# Antibody variants against a Morganellaceae helix-turn-helix protein

The target is a helix-turn-helix domain-containing protein from Morganellaceae, or possibly one domain of it.

Target sequence: MNIGRALDICLERRRMSKSELARLSTLSKSYLTRLTNNERVPNLETLEKICHALNVPLSIFIFLSSDNSEIENISQSLKDKMDGILQELLEEDDEIQLPK

Starting Fv, with heavy (HC) and light (LC) chains each numbered sequentially: VH: EVQLVESGGGLVQPGGSLRLSCAASGFTLSFYLMHWVRQAPGKGLEWVASIMAFNSSTSYADSVKGRFTISADTSKNTAYLQMNSLRAEDTAVYYCARDAADYYKDDDDDDYILYWGQGTLVTVSS VL: DIQMTQSPSSLSASVGDRVTITCRASQSIDDELAWYQQKPGKAPKLLIYSATSLQSGVPSRFSGSRSGTDFTLTISSLQPEDFATYYCQQRYGKIRTFGQGTKVEIK

Structure prediction before any mutation:
């Protein structure tokens, strides 16, 4: 499971800084840096805070964190379709307001 | 009490191999980011590799990538550094080290290397 | 890779002097920097973490500061036991990087 990859993807898609995610999730910027480096593993409650702050469903975040070895045997065409679907789902969230 | 004891250092010829061990006590090794840091005689500190055994996450300095492998055996509470294709410039004291906080901590903390072993000398010479 | 340029490489100072050591990061590393002290024949000892925070048990004459990518270790009044080599280290990336070290010699 690659939490750092999932975080990097979500932050890029949301054009959100680690500082902003830290504020919205009530986590430290240092902790988030450790997560992006795969040096920490969040518990479920913390992961839910992160996903809520990113406005990304937990299931999508977990899929983005899946190891390539878990999916390496499926065709490149299917991988491309899955990536396209994920891209659309993340883009469709632009109307959701972040909590205060 | 947290303790780290390195072993496996010694004299080896260029192109040879050694495996260093870091026996940990006083904590569960798989819960912490573990490091190897080396220091050539009379020189500065050089980070070599890190492992988070819980998720098998590893990282390496460019100077050792492809030649060295960091690993852990959680049943023995021991970290390892497998060193292959050794060169004269790998001659150093090798320290095993641990970060201050474990991987479950989810708030602001002081996650820097706090605990160091005594070091083990590796000499690469013909 | 994130490189740490530490200066000076060595210095000599008298007991009671104010000593300043600097590190510059090649890119932004936020506050993800530590300062270590190493005495001959011993493993390094953590002094400052998160750029400015004093580690427990470290005398208050040590302090750290940050301005952008420039980081400073200050010893406000040098003591005989402060003869050592000092290193900065970044941990912002997966690859850790130490500065080259600064050897502090007491006159």
């Amino acid at each position: 499971m690659n939490i750092g990859r999932a975080l990097d993807i979500c932050l890029e898609r949301r054009r959100m800084s680690k500082s902003e995610l830290a504020r919205l999730s009530t986590l430290s910027k240092s902790y988030l840096t450790r997560l992006t480096n795969n040096e920490r593993v969040p518990n479920l409650e913390t992961l839910e805070k992160i996903c809520h702050a990113l406005n990304v469903p937990l299931s999508i975040f977990i899929f983005l964190s899946s190891d390539n070895s878990e999916i390496e045997n499926i065709s490149q065409s299917l991988k491309d379709k899955m990536d396209g679907i994920l891209q659309e789902l993340l883009e469709e969230d632009d109307e959701i307001q972040l909590p205060k | 009490e947290v303790q780290l004891v390195e072993s496996g250092g010694g004299l080896v010829q260029p192109g040879g191999s050694l495996r260093l061990s870091c026996a940990a006590s006083g904590f569960t090794l798989s819960f912490y980011l573990m490091h190897w840091v080396r220091q050539a005689p009379g020189k500065g500190l050089e980070w070599v590799a890190s492992i988070m055994a819980f998720n098998s996450s590893t990282s390496y300095a460019d100077s050792v990538k492809g030649r060295f492998t960091i690993s852990a055996d959680t049943s023995k509470n021991t970290a390892y550094l497998q060193m292959n294709s050794l060169r004269a410039e790998d001659t150093a004291v090798y320290y095993c080290a641990r970060d201050a906080a474990d991987y479950y901590k989810d708030d602001d903390d002081d996650d820097y290397i706090l605990y160091w072993g005594q070091g083990t000398l590796v000499t690469v010479s013909s | 890779d994130i490189q740490m340029t530490q200066s000076p490489s060595s210095l000599s100072a008298s007991v009671g002097d104010r000593v300043t050591i600097t590190c510059r990061a090649s890119q932004s590393i936020d506050d993800e920097l530590a300062w270590y002290q190493q005495k001959p024949g011993k493993a390094p000892k953590l002094l400052i973490y998160s750029a400015t925070s004093l580690q427990s048990g470290v005398p208050s004459r040590f302090s750290g500061s940050r301005s952008g990518t420039d980081f400073t270790l200050t010893i406000s009044s040098l003591q005989p036991e402060d003869f050592a080599t000092y290193y900065c280290q970044q941990r912002y990336g997966k690859i850790r990087t130490f500065g080259q070290g600064t050897k502090v010699e007491i006159k």

All structures and binding effects here come from computation rather than measurement.

## 1. LC 91 and 92

In CDR-L3, LC arginine 91 changes to phenylalanine and tyrosine 92 to lysine. Arg91 forms a salt bridge with target Glu39 and lies against the like-charged Arg34, while Tyr92 grazes target Thr33.

Predicted binding is reduced, so the starting design remains the template. The variant cannot be placed reliably on the target, leaving its contacts unknown. Removing a charge partner for Glu39 may contribute.

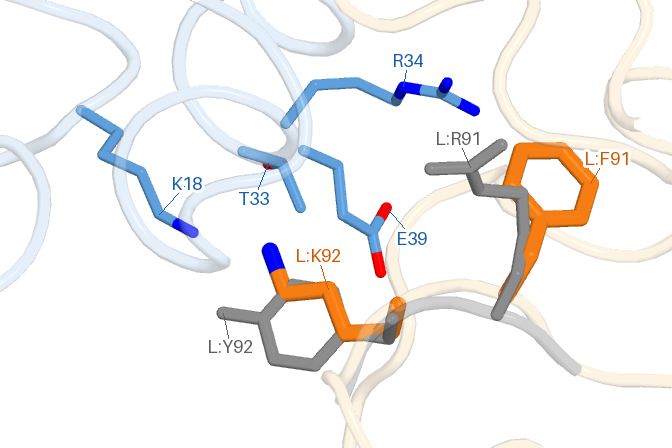
LC arginine 91 to phenylalanine and tyrosine 92 to lysine, laid onto the earlier pose near Thr33, Arg34 and Glu39, with old side chains gray, new ones orange and target residues blue. Here and below, any dashes link polar atoms that lie close in one sampled model; some don't hold up in repeat predictions, and the text doesn't count them.

## 2. HC 55 and 99

HC asparagine 55 to leucine, in CDR-H2, is paired with aspartate 99 to glutamate, in CDR-H3. Asn55 hydrogen-bonds to the backbone of target Asn38, and Asp99 has no stable contact.

Computed binding goes up sharply, and this variant becomes the template. Leu55 lies along the target loop from Asn38 to Val41, plausibly burying more surface than asparagine. Glu99 sits near the like-charged target Glu39, with no evident benefit in this pose.

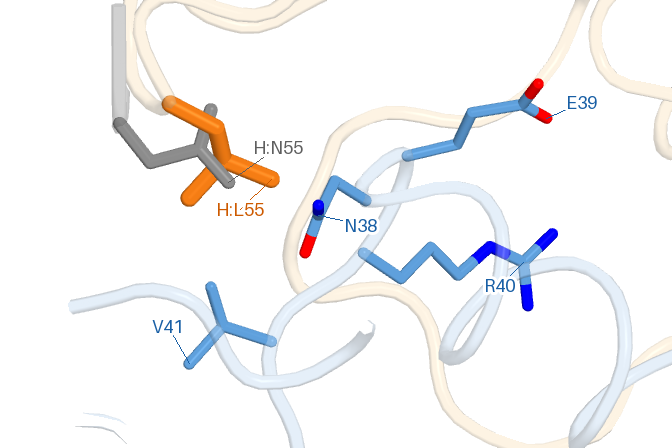
HC asparagine 55 to leucine, with target Asn38 through Val41.

## 3. HC 55 and 104, LC 92 and 96

The substitutions are HC leucine 55 to tyrosine, HC tyrosine 104 to leucine, LC tyrosine 92 to histidine and LC arginine 96 to isoleucine. In that order, the old residues contact the target's Asn38–Val41 loop, Asn43, Asn37 (a backbone hydrogen bond) and Glu39 (a salt bridge).

The set is predicted to impair binding and is dropped. Tyr55 reaches target Ile3 and bonds to the Arg40 backbone, but the other new residues make little or no contact. The pose shifts and HC Tyr103 loses its backbone pairing with target Val41, which may outweigh the gains.

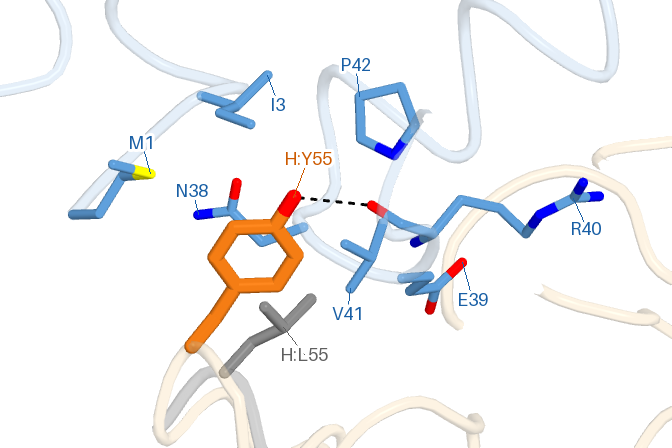
HC leucine 55 to tyrosine, with target Ile3, Asn38, Arg40 and Val41.

## 4. HC 52, 103, 105 and 108

This variant combines HC methionine 52 to asparagine, tyrosine 103 to isoleucine, lysine 105 to serine and aspartate 108 to proline. Met52 skims target Asn38 and Glu39, and Tyr103 packs against target Val41, pairing with it backbone to backbone. Lys105 contacts target Arg40, including through a backbone hydrogen bond, while Asp108 only brushes it.

Predicted binding is improved, and all four enter the template. Asn52 bonds to the Asn38 backbone, Ile103 preserves the Val41 contacts, Ser105 makes little contact and Pro108 rests on target Ser28. HC Glu99 now forms a salt bridge with Arg40, perhaps helped by removal of the positive lysine. No single substitution can be credited.

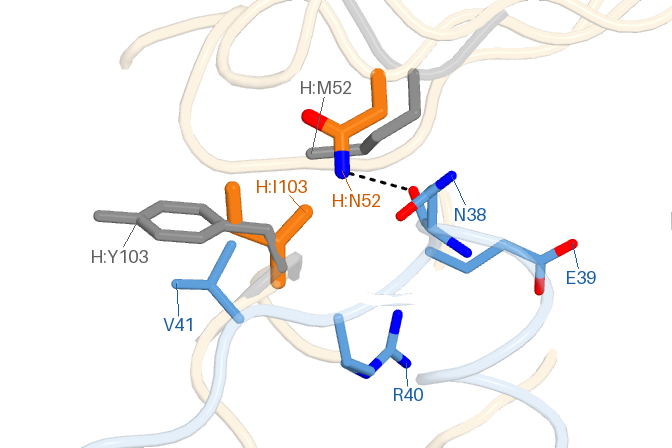
HC methionine 52 to asparagine and tyrosine 103 to isoleucine, with target Asn38 through Val41.

## 5. HC 55, 99, 103 and 105

Next come HC leucine 55 to threonine, glutamate 99 to glutamine, isoleucine 103 to tyrosine and serine 105 to glutamate. Leu55 covers target Met1, Asn38 and Val41, and Glu99 pairs with Arg40. Ile103 holds Val41, and Ser105 lightly touches target Tyr31 and Arg40.

The variant is far inferior by the score and is discarded. Tyr103 and Glu105 both contact Arg40, but the salt bridge, the Val41 backbone pairing and most of the packing at 55 disappear. These losses together probably explain the drop.

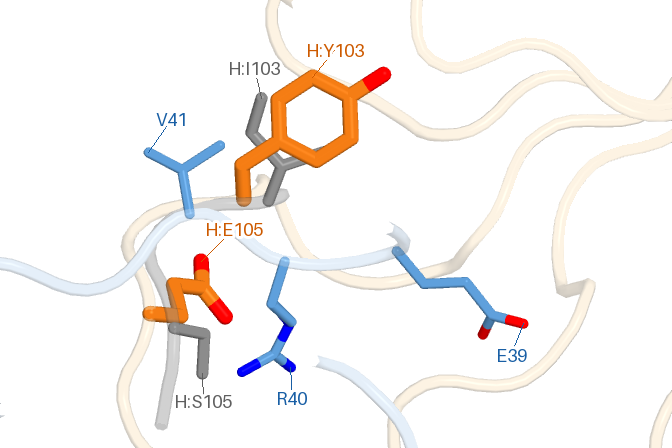
HC isoleucine 103 to tyrosine and serine 105 to glutamate, with target Glu39, Arg40 and Val41.

## 6. HC 33 and 101

HC leucine 33, which packs against target Glu39 from CDR-H1, changes to tyrosine. HC alanine 101, at the edge of target Arg40, changes to glycine.

The pair is predicted to boost binding and joins the template. Both positions keep their partners, while LC Arg91 regains its Glu39 salt bridge and HC Pro108 settles against target Ser30. The ring may cover Glu39 better, or glycine may let CDR-H3 adjust.

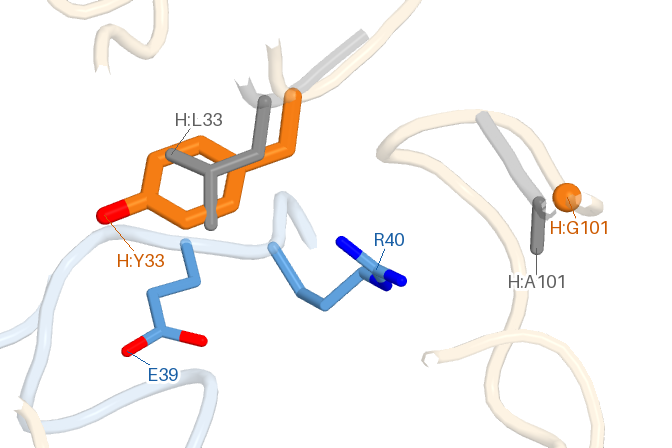
HC leucine 33 to tyrosine and alanine 101 to glycine, with target Glu39 and Arg40.

## 7. HC 99 and 106

HC glutamate 99 to glutamine accompanies aspartate 106 to methionine. Glu99 is salt-bridged to target Arg40, and Asp106 lies against target Tyr31.

Computed binding goes down, and the template stands. Met106 keeps the Tyr31 contact, whereas Gln99 only grazes Arg40. Since glutamine is similar in size to glutamate, the missing charge is the likely cause.

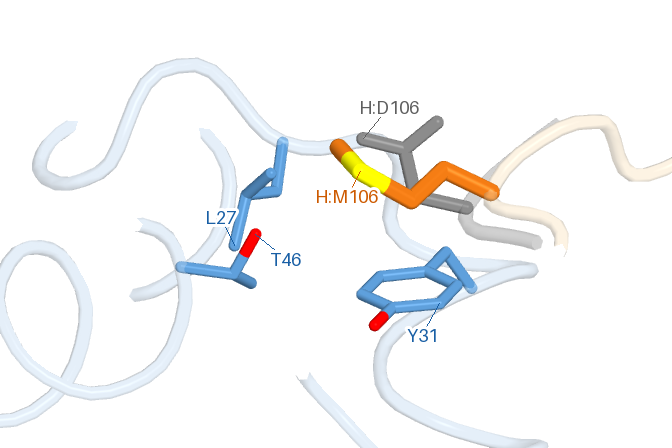
HC aspartate 106 to methionine, with target Leu27, Tyr31 and Thr46.

## 8. HC 105 and 108

Here the substitutions are HC serine 105 to proline and proline 108 to valine. Ser105 skims target Tyr31 and Arg40, and Pro108 sits on target Ser30.

They are predicted to diminish binding greatly, and neither is kept. Pro105 makes a backbone hydrogen bond to Arg40, and Val108 spreads across target Ser30, Tyr31 and Arg34. However, HC Asn52 and Leu55 both release target Asn38. Moving the proline may reshape CDR-H3 enough to disturb neighboring loops.

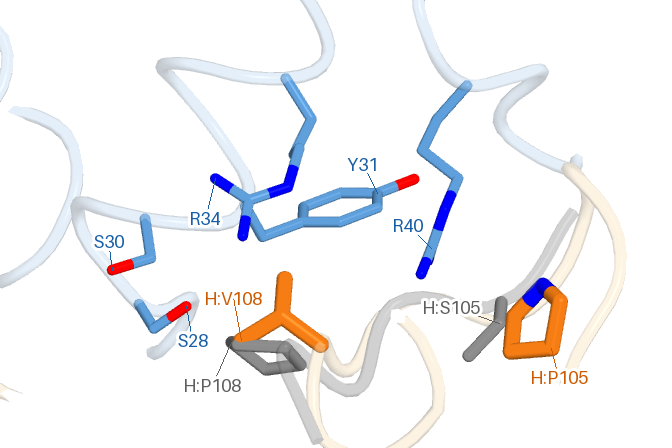
HC serine 105 to proline and proline 108 to valine, with target Ser30, Tyr31, Arg34 and Arg40.

## 9. HC 106 and LC 96

HC aspartate 106 to methionine returns, now with LC arginine 96 to asparagine. Asp106 contacts target Tyr31, and Arg96 forms a salt bridge with target Glu39.

Predicted binding is essentially unchanged, so the template is retained. Met106 again lies against Tyr31, while Asn96 has no lasting contact. The Arg96 bridge may be dispensable, or offset by a new one between LC Asp30 and target Lys29. The result also points toward Gln99 as the problem in variant 7.

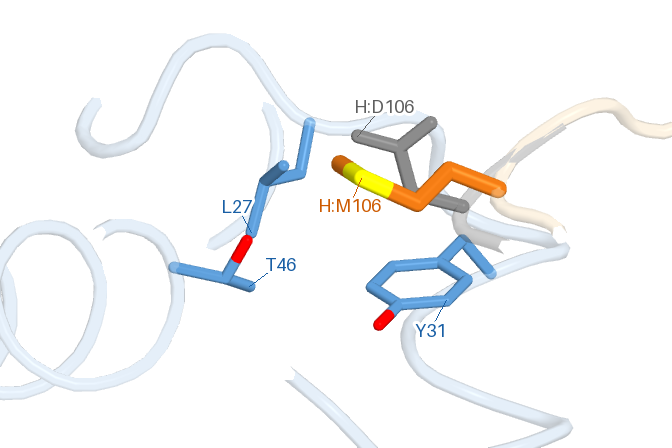
HC aspartate 106 to methionine beside target Leu27, Tyr31 and Thr46.

## 10. HC 33 and LC 94

HC tyrosine 33 to asparagine is combined with LC lysine 94 to glycine. The old side chains rest on target Glu39 and Asn37, respectively.

This variant is inferior by the score and is set aside. Asn33 bonds to the Glu39 backbone, and Gly94 retains only faint contact. The hydrogen bond apparently cannot repay the packing lost by shrinking both side chains.

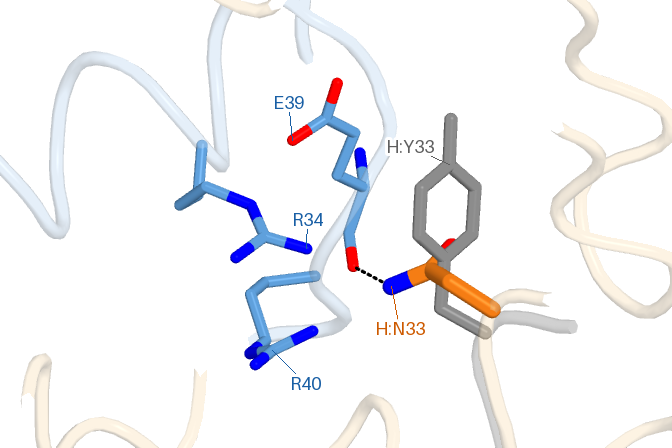
HC tyrosine 33 to asparagine, with target Arg34, Glu39 and Arg40.

## 11. HC 33 and 103

HC tyrosine 33 to leucine and isoleucine 103 to tyrosine restore two starting residues. Tyr33 covers target Glu39, and Ile103 packs and pairs backbones with target Val41.

The reversions are predicted to impair binding and are not adopted. Both positions keep their contacts, and Tyr103 adds target Arg40. LC Arg91, though, loses its Glu39 salt bridge and its packing against target Arg34. Tyr33 may help position that arginine, as variant 6 also suggests.

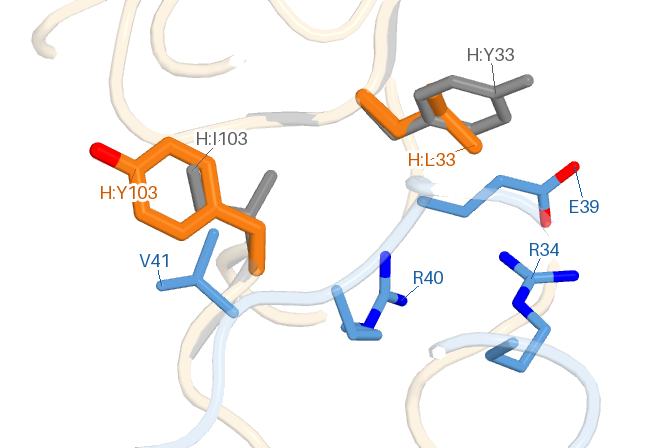
HC tyrosine 33 to leucine and isoleucine 103 to tyrosine, with target Arg34, Glu39, Arg40 and Val41.

## 12. HC 55 and 99

This variant carries HC leucine 55 to glutamate and glutamate 99 to tyrosine. Leu55 lies over target Met1, Asn38 and Val41, and Glu99 pairs with target Arg40.

Computed binding goes down steeply, leaving the template in place. Glu55 keeps Val41 and bonds to Asn38 and the target Ile3 backbone, but burying a charge on this largely nonpolar patch is probably costly. Tyr99 cannot replace the Arg40 salt bridge, and HC Asp111 loses its bridge to target Arg34.

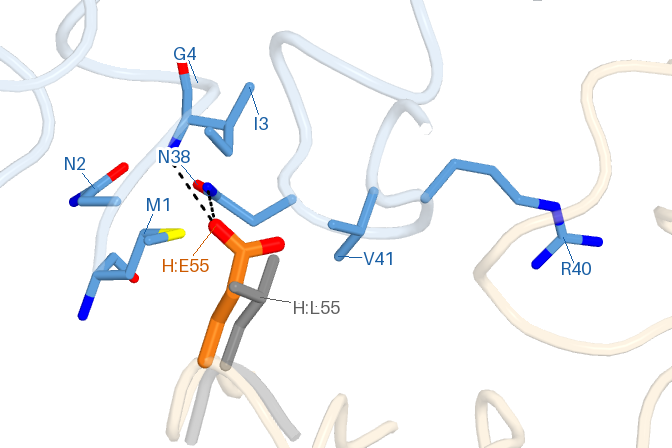
HC leucine 55 to glutamate, with target Met1, Ile3, Asn38 and Val41.

## 13. HC 33 and 101

HC tyrosine 33, against target Glu39, changes to tryptophan. HC glycine 101, just touching target Arg40, changes to tyrosine.

Predicted binding is strongly reduced, and the template does not change. Trp33 packs against Glu39 and bonds to its backbone, while Tyr101 adds little. The pose moves, and CDR-H2 loses contacts with target Met1, Asn38 and Val41, suggesting that the added bulk does not fit.

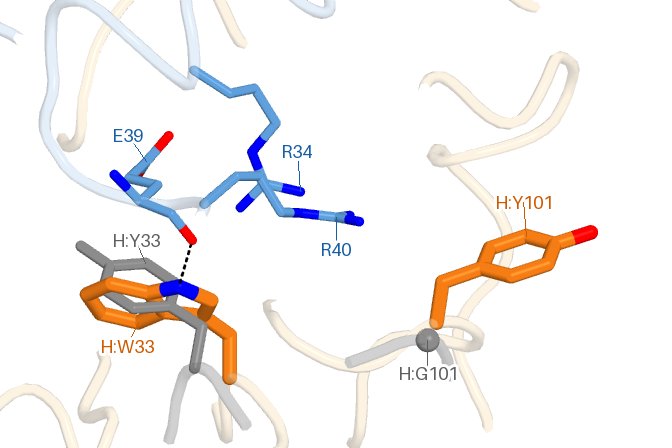
HC tyrosine 33 to tryptophan and glycine 101 to tyrosine, with target Arg34, Glu39 and Arg40.

## 14. HC 54, 101 and 110, LC 93

HC phenylalanine 54 to arginine, glycine 101 to leucine and aspartate 110 to arginine come with LC glycine 93 to serine. Phe54 packs against target Val41. Gly101 and Asp110 brush target Arg40, and Gly93 brushes target Asn37 and Glu39.

The combination is predicted to diminish binding severely and is dropped. Neither arginine finds a stable partner, Leu101 and Ser93 stay peripheral, and HC Asp111 releases target Arg34. Lost hydrophobic packing and extra positive charge facing the target's arginines are plausible causes.

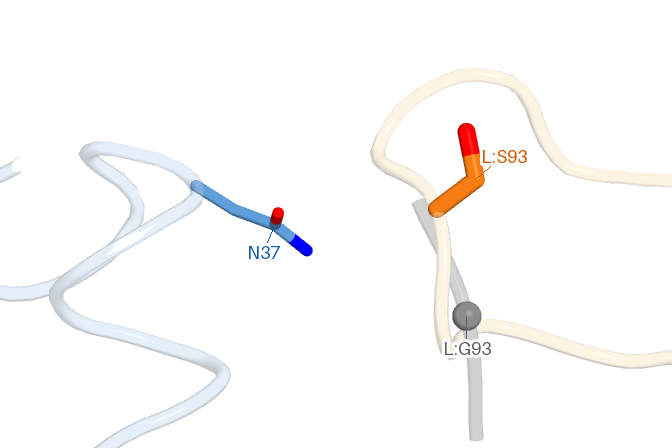
LC glycine 93 to serine, with target Asn37.

## 15. HC 105 and 108

HC serine 105 to aspartate is paired with proline 108 to leucine. Ser105 lightly touches target Tyr31 and Arg40, and Pro108 rests on target Ser30.

By the score, the variant is much inferior, and the template is kept. Asp105 remains marginal, and Leu108 contacts both Ser30 and Tyr31. The contacts do not explain the drop. As in variant 8, the loop may depend on proline's rigidity or on serine at 105.

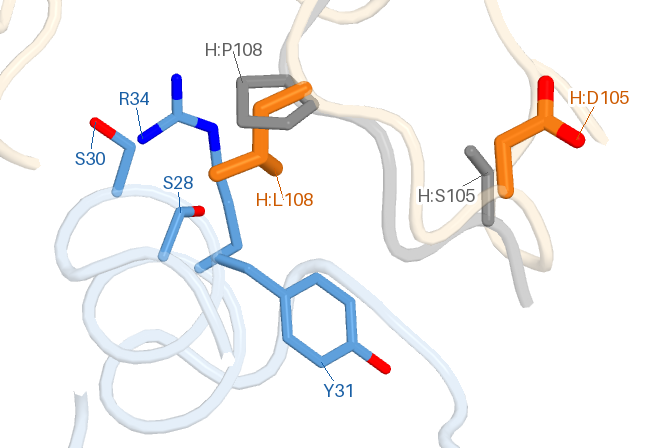
HC serine 105 to aspartate and proline 108 to leucine, with target Ser28, Ser30, Tyr31 and Arg34.

## The best design

Variant 6, which includes the substitutions of variants 2 and 4, is best overall. Its interface is modelled with confidence, and its predicted binding is greatly improved over the start.

Final sequence: VH: EVQLVESGGGLVQPGGSLRLSCAASGFTLSFYYMHWVRQAPGKGLEWVASINAFLSSTSYADSVKGRFTISADTSKNTAYLQMNSLRAEDTAVYYCAREAGDIYSDDPDDDYILYWGQGTLVTVSS VL: DIQMTQSPSSLSASVGDRVTITCRASQSIDDELAWYQQKPGKAPKLLIYSATSLQSGVPSRFSGSRSGTDFTLTISSLQPEDFATYYCQQRYGKIRTFGQGTKVEIK

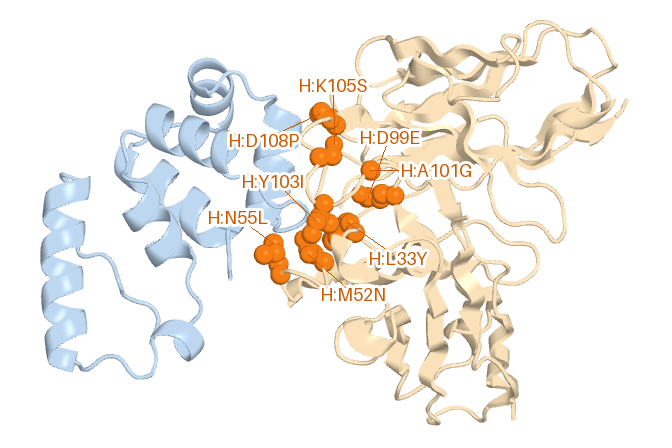
The final complex, with the target pale blue, the binder pale orange and side chains that differ from the start as orange spheres.

## What the predictions favor

The target's Asn38–Val41 loop carries much of the interface. The predictions favor nonpolar cover for Val41 from HC Phe54, Leu55, Ile103 and Tyr104, plus hydrogen bonds to the loop's backbone from HC 52 and 103. For target Glu39, they favor tyrosine at HC 33 and a positive partner at LC 91, while LC Arg96 appears more replaceable.

The target's Arg34 and Arg40 suit acidic partners: HC Glu99, HC Asp111 and LC Glu32. Along the Ser30–Asn37 helix, the favored design places HC Pro108 on Ser30 and LC Lys94 on Asn37, with aspartate or methionine apparently tolerated at HC 106 against Tyr31.

The predictions argue against removing the charge at HC 99, putting charge at HC 54 or 55, enlarging Gly101, or replacing Ser105 and Pro108 together. These preferences are inferred from combined substitutions. New local contacts repeatedly fail to improve predicted binding when established ones are lost elsewhere.